# Side-chain changes in a minibinder for a PilZ domain-containing protein

The target, a PilZ domain-containing protein from Bacillaceae: MRYNRNESFRYQLTDFIDATFTVKVDEATLSRKGHAFINNISPNGLRFRTEYDLPADDTRLLLQLQFHLNRREIVMPGHISWKEKIGNQYEYGFEGTGNKEAKQQIIRGLKELSRIENKETP

The starting design, a 64-residue minibinder: NEFYKFKFGSDGDLMLQFLDALKYGFEAGESLASIRAAAESIHSKMTIPKARSYARALINFLLN

The predicted pose of the binder on its target:
């Protein structure tokens, strides 16, 4: 079985993926949900845009993003590595911290999207 | 605990108090207005720009 390296297996979306996220402050606290749009995704992370200004560069602030790749529900835990203000919105780099099983679900979802769009099949 | 003292210098203890106020308020089921008032009071004492920006972002997202 062959797979792309994480750095090279990047899927550029023609349409944004609708997502929700929560922020954990300390290990026991769940915050309210925020709304976001994903425009770039790989098994190890993604880029998303939202109206919310969030702290970056703090690995103790954990986010969980929830979205679908095709019909597959994905929950990606991780942290914000960088942010950029773009007009009245913010774009964030998000580094996933999921285990191997979580990353396999993302890989499967991306392969399903690639087959449907027929853009990344060799 | 020392992580926030390292990250925010002289506002490290205030940041811990700020995060505790958020955590306790949400866990106790306090109103958002009550939690916001406590968080804003602590935020108003911060002087380090990075700490103030961090706290402002969380207030806006969680409480507004």
């Amino acid at each position: 079985m062959r797979y792309n390296r994480n750095e090279s297996f990047r899927y550029q979306l023609t349409d944004f993926i609708d997502a929700t996220f929560t922020v954990k402050v300390d290990e026991a606290t769940l915050s309210r949900k925020g709304h976001a749009f994903i425009n770039n995704i790989s098994p190890n992370g993604l880029r998303f845009r939202t109206e919310y200004d969030l702290p970056a560069d703090d690995t103790r602030l954990l986010l969980q993003l929830q979205f679908h790749l095709n019909r597959r529900e994905i929950v990606m835990p991780g942290h914000i590595s960088w942010k950029e203000k773009i007009g009245n919105q913010y774009e964030y780099g998000f580094e996933g911290t999921g285990n191997k099983e979580a990353k396999q679900q993302i890989i499967r979802g991306l392969k399903e999207l690639s087959r449907i769009e027929n853009k990344e099949t060799p | 605990n020392e992580f926030y003292k390292f990250k925010f210098g002289s506002d490290g203890d205030l940041m811990l108090q700020f995060l505790d106020a958020l955590k306790y308020g949400f866990e106790a089921g306090e109103s958002l207005a009550s939690i916001r008032a406590a968080a804003e009071s602590i935020h108003s004492k911060m002087t380090i720009p990075k700490a103030r920006s961090y706290a402002r972002a969380l207030i806006n997202f969680l409480l507004n």

The site on the target combined strands and loops. The strands supplied nonpolar residues, including Phe21, Val23, Val25 and Leu61. One loop ran from Asp26 to Lys33, and another, from Tyr52 to Arg60, placed Leu54 and Pro55 among several aspartates.

The starting binder met this surface with three helices. From helix 1, Phe3, Tyr4 and Lys7 reached the target loop around Asp57 and Arg60. From helix 2, Leu19 and Lys23 met target Val25 and Asp26. From helix 4, Tyr54, Ala57 and Leu58 gathered around target Pro55, while Phe61 lay against the strands and neighbouring loops.

All structures and binding outcomes here were computed, and none was measured. Each step was compared with the incumbent, the best design up to that point.

## Step 1: Asn64→Glu

Per the model, Asn64→Glu probably did not alter affinity for the target. The binder's last residue had hydrogen-bonded to target Arg32 through its backbone, whereas glutamate only grazed that arginine. Opposite charges can pair, but no salt bridge appeared, perhaps because a chain end is too mobile to hold one. Asn64 stayed.

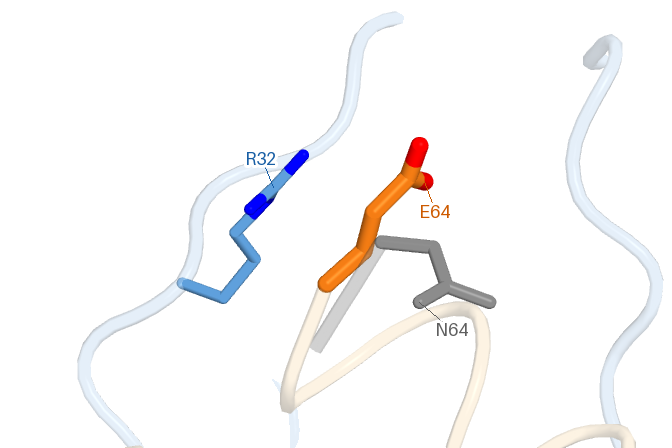
Asn64→Glu beside target Arg32, with the old side chain gray, the new one orange and the target's residues blue. These views use one predicted model apiece and draw its polar contacts as dashes; the text counts only contacts that most of the models share.

## Step 2: Leu62→Asp

By the model's reckoning, the Leu62→Asp variant was a weaker binder than the incumbent. Leu62, on helix 4, had only brushed target Arg32, yet the variant could not be placed reliably on the target. That faint contact hardly explained the loss. Aspartate favors helices less than leucine and is costly to bury, so it may have disturbed the binder itself. The change was dropped.

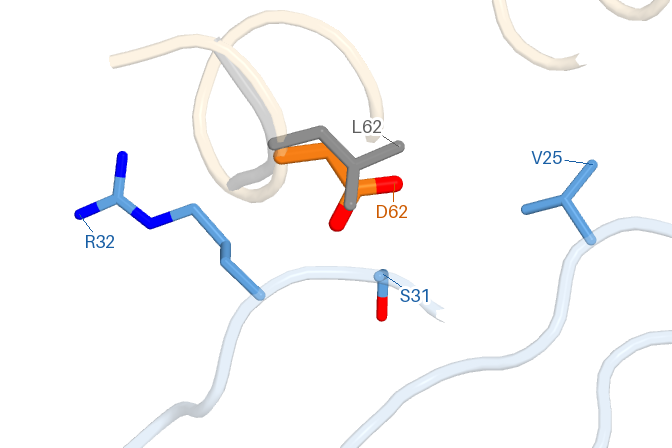
Leu62→Asp, laid onto the earlier design's pose, with target Val25, Ser31 and Arg32.

## Step 3: Ala57→Ser

Modelled in complex with the target, the Ala57→Ser variant seemed no different as a binder. Alanine on helix 4 had rested against target Asp53, Leu54 and Pro55. Serine still touched Asp53 and Pro55 and added a hydrogen bond to Asp53, but lost Leu54. A new hydrogen bond often gains little because its partners must first give up water. Ala57 was retained.

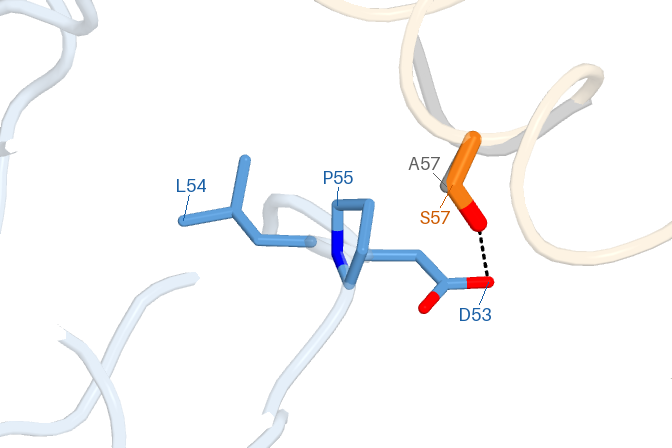
Ala57→Ser with target Asp53, Leu54 and Pro55.

## Step 4: Phe61→Leu

The model indicated that Phe61→Leu probably lowered affinity. The binder's phenyl ring had nestled among target Phe21, Val23, Arg32, Gly34, Tyr52 and Leu54, and with leucine no dependable binding geometry emerged. Leucine is nonpolar too, but smaller and not flat, which suggested that this patch needed more than a greasy side chain. Phe61 stayed.

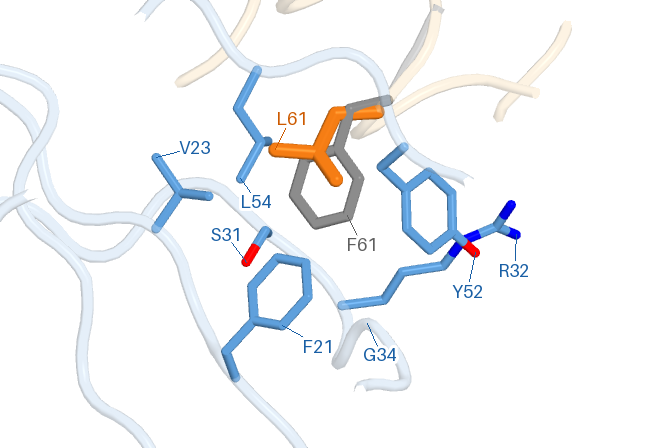
Phe61→Leu among target residues including Phe21, Val23, Arg32, Tyr52 and Leu54.

## Step 5: Phe61→Glu

The Phe61→Glu variant was computed to be a weaker binder than the incumbent. Again the model could not settle on a bound arrangement. Glutamate removed the ring and would have brought a charge against target Phe21, Val23 and Leu54, which could do little to replace its surrounding water. It was not kept.

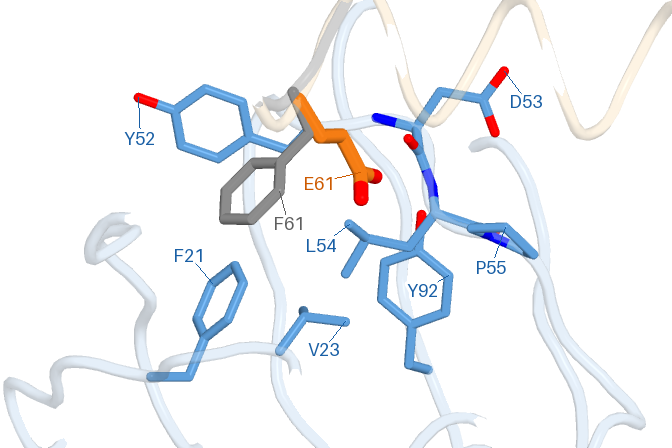
Phe61→Glu, superimposed on the earlier design's pose, near target Phe21, Val23, Tyr52 and Leu54.

## Step 6: Phe61→Val

When modelled with the target, the Phe61→Val variant appeared to bind more weakly. Its position on the target was likewise uncertain. Short, branched valine probably could not span the patch from target Phe21 to Tyr52. Since nonpolar and charged replacements alike fell behind, loss of the broad ring was the simplest shared explanation. The starting design remained the incumbent.

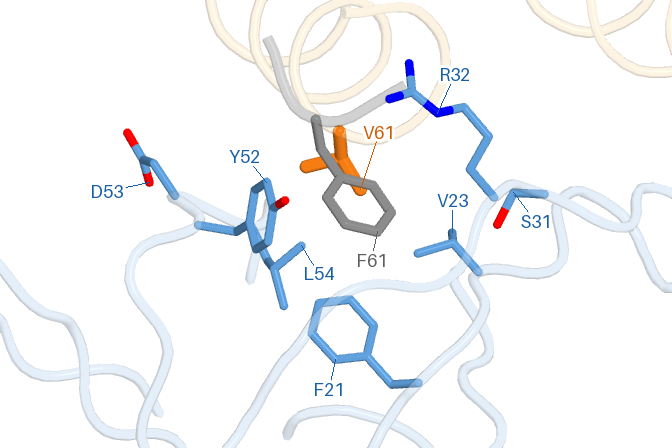
Phe61→Val with target residues including Phe21, Val23, Tyr52 and Leu54.

## Step 7: Leu63→Phe

Per the model, Leu63→Phe probably boosted affinity by a large margin. Neither side chain at this helix 4 position made lasting contact with the target, and the differences lay elsewhere. On helix 2, binder Leu22 now met target Leu30, and binder Phe26 met target Ser31. Binder Lys23 also came near the similarly charged target Arg60, and binder Asn64 lost its backbone hydrogen bond to target Arg32.

The larger ring may have adjusted the packing between the binder's helices, presenting helix 2 more fully to the target loop. Phe63 was carried forward in the new incumbent.

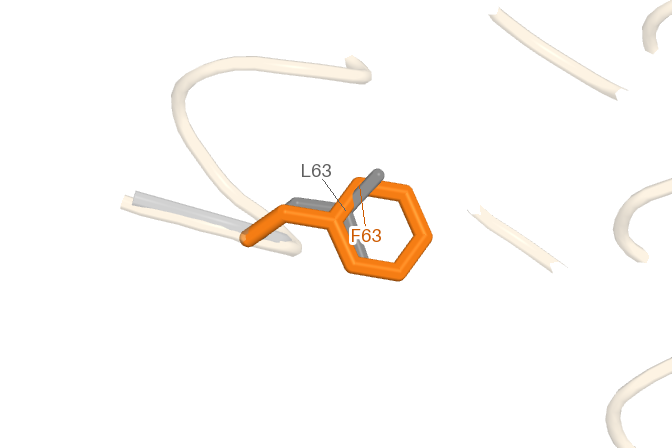
Leu63→Phe, with no target residue near enough to be drawn.

## Step 8: Lys23→Ile

By the model's reckoning, the Lys23→Ile variant was a far weaker binder than the incumbent. Lysine on helix 2 had lain along target Val25, Asp26 and Ala28 and formed a salt bridge with Asp26. Isoleucine kept only Val25 and Ala28, and binder Leu19 lost touch with target Arg60. The salt bridge was apparently worth more than relief from any repulsion between the lysine and Arg60. Lys23 stayed.

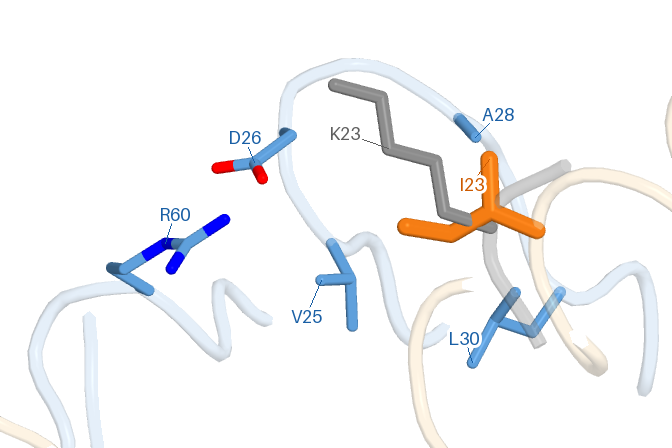
Lys23→Ile with target Val25, Asp26, Ala28, Leu30 and Arg60.

## Step 9: Asp20→Pro

In its modelled complex, the Asp20→Pro variant seemed a much weaker binder. Aspartate had formed a salt bridge with target Arg60, while proline made no persistent contact. Binder Leu19 and Lys23 were also no longer close to that arginine. Proline lacks the backbone amide hydrogen that a helix uses, so it may have distorted helix 2 as well as removing the charge pair. The change was discarded.

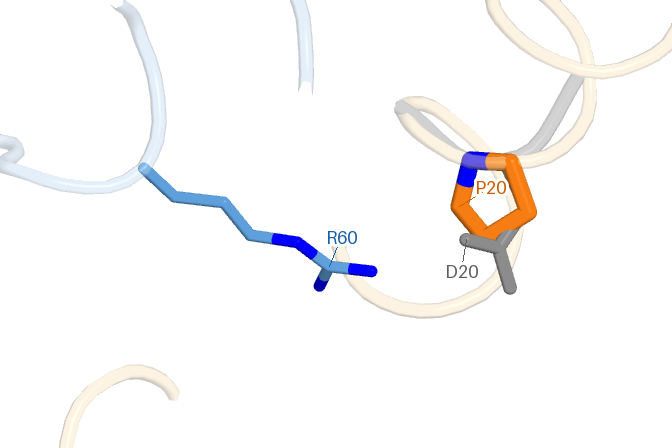
Asp20→Pro beside target Arg60.

## Step 10: Leu16→Met

The prediction for Leu16→Met was that affinity probably stayed about the same. Both side chains made only glancing contact from helix 2 with target Arg60. Exchanging similarly sized nonpolar residues at the rim of the interface plausibly offered little to gain or lose. Leu16 remained.

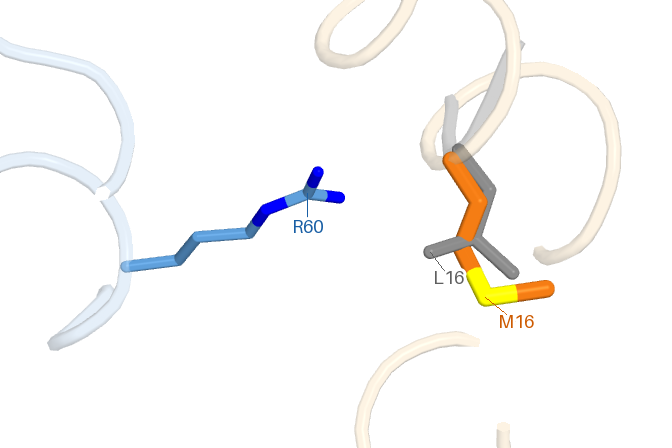
Leu16→Met near target Arg60.

## Step 11: Tyr54→His

The model rated the Tyr54→His variant a stronger binder than the incumbent. Histidine on helix 4 did what tyrosine had done, resting on target Pro55 and Asp58 and hydrogen-bonding to Asp58.

The new contacts were on helix 1. Binder Phe3 reached target Thr59, and binder Tyr4 hydrogen-bonded to the backbone of target Arg60. Binder Lys7 gained a salt bridge with target Asp57 while losing a hydrogen bond to the backbone of target Ala56. The smaller ring may have let this loop settle more closely against helix 1. His54 joined Phe63 in the incumbent.

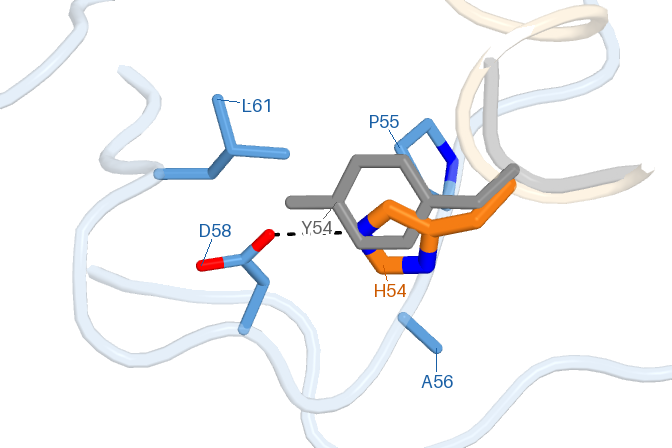
Tyr54→His with target Pro55, Ala56, Asp58 and Leu61.

## Step 12: Phe26→Trp

Modelled against the target, the Phe26→Trp variant seemed to bind about as well as the incumbent. Phenylalanine on helix 2 had leaned on target Leu30 and Ser31. Tryptophan kept Leu30 and hydrogen-bonded to Ser31, and binder Lys23 gained a salt bridge with target Glu27. These polar additions brought no clear benefit, possibly because water competed for them. Phe26 was retained.

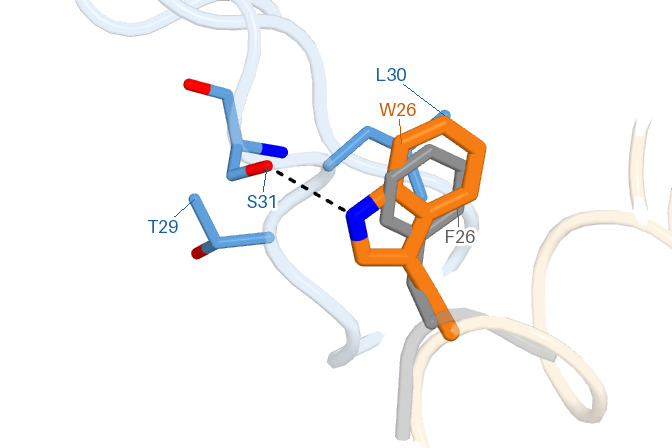
Phe26→Trp with target Thr29, Leu30 and Ser31.

## Step 13: Glu27→Leu

Per the model, Glu27→Leu in the binder probably left affinity unchanged. Either side chain reached from helix 2 to target Ala28. Binder Lys23 again paired with the target's own Glu27, and again without evident advantage. The binder's negative charge here thus appeared dispensable, but the incumbent stood.

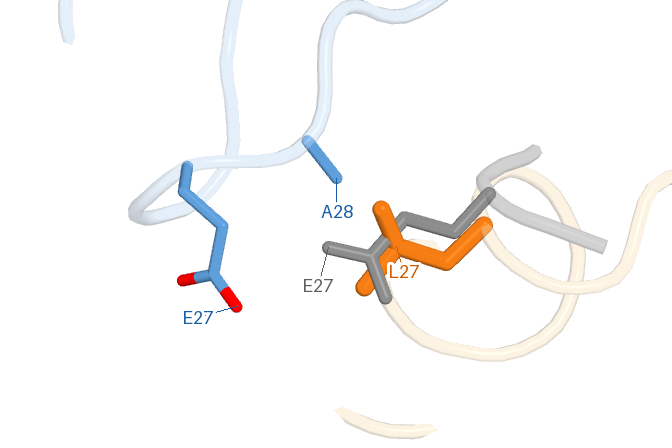
Binder Glu27→Leu with target Glu27 and Ala28.

## Step 14: Asp20→Leu

By the model's estimate, the Asp20→Leu variant was a weaker binder than the incumbent. The salt bridge to target Arg60 gave way to a marginal contact. Binder Leu16 now rested against that arginine, but binder Tyr4 lost its hydrogen bond to the Arg60 backbone, and binder Lys23 was no longer nearby. Because leucine suits helices, this result pointed more directly than proline had to the value of the charge pair. Asp20 stayed.

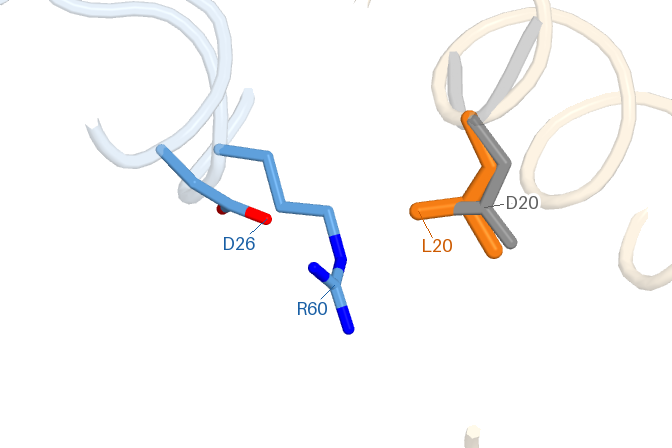
Asp20→Leu with target Asp26 and Arg60.

## Step 15: Leu58→Asp

The Leu58→Asp variant, modelled with the target, looked a far weaker binder. Leucine on helix 4 had fitted against target Pro55 and Leu61, and with aspartate no trustworthy complex was obtained. A short, charged side chain would both give up that nonpolar packing and approach an already acidic loop, and either effect could have contributed. Leu58 was kept.

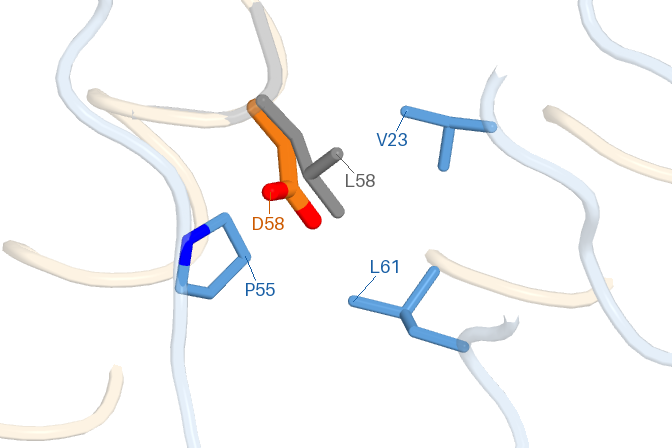
Leu58→Asp, overlaid on the earlier design's pose, with target Val23, Pro55 and Leu61.

## Step 16: Glu27→Val

According to the model, Glu27→Val in the binder probably made no real difference to affinity. Valine only skimmed target Ala28, against which glutamate had rested, and binder Lys23 lost its own contact with Ala28. Together with the leucine variant, this suggested that packing at this edge counted for little. The incumbent was unchanged.

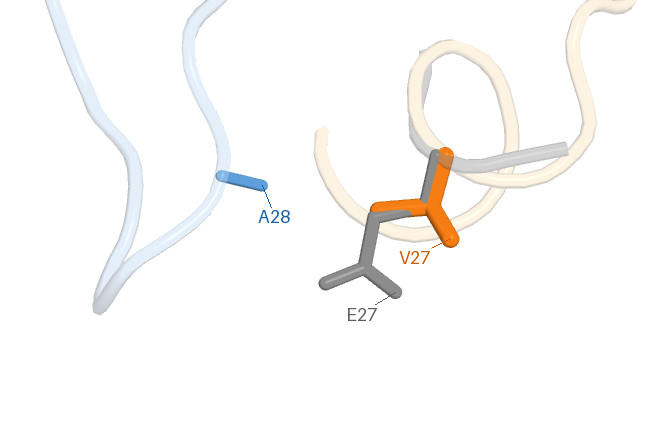
Glu27→Val beside target Ala28.

## The resulting design

The best design of the series carried Leu63→Phe and Tyr54→His. It was predicted to bind far better than the start, and its interface was modelled with confidence.

Its sequence: NEFYKFKFGSDGDLMLQFLDALKYGFEAGESLASIRAAAESIHSKMTIPKARSHARALINFLFN

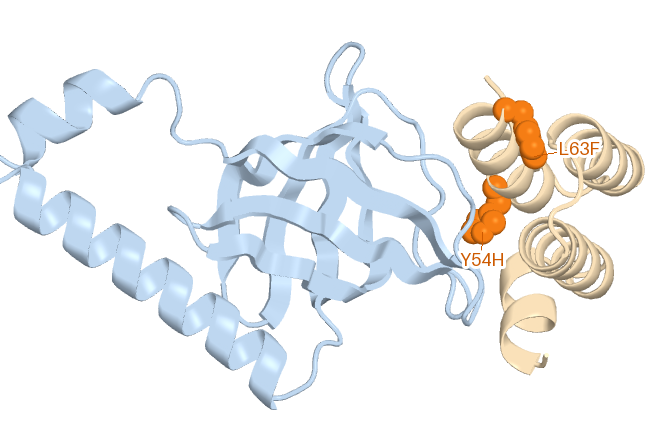
The whole final complex, with the target pale blue, the binder pale orange and the side chains from Tyr54→His and Leu63→Phe as orange spheres.

## What this target wanted from a binder

The predictions favored nonpolar anchors on binder helix 4: an aromatic ring at position 61 for the patch around target Phe21, Val23, Tyr52 and Leu54, and leucine at 58 for target Pro55 and Leu61. On helix 2 they favored complementary charges, with binder Asp20 facing target Arg60 and binder Lys23 facing target Asp26.

They also favored two residues whose benefits seemed indirect. Binder Phe63 came with added contact between helix 2 and target Leu30 and Ser31. Binder His54 preserved the hydrogen bond to target Asp58 while helix 1 engaged the same loop more fully.

Binder positions 16, 26, 27, 57 and 64 tolerated the replacements tried, and an extra hydrogen bond or salt bridge did not by itself raise predicted affinity. The changes to avoid, by these predictions, were smaller or charged side chains at binder position 61, aspartate at 58 or 62, and loss of the charge at 20 or 23, particularly to proline at 20 or isoleucine at 23.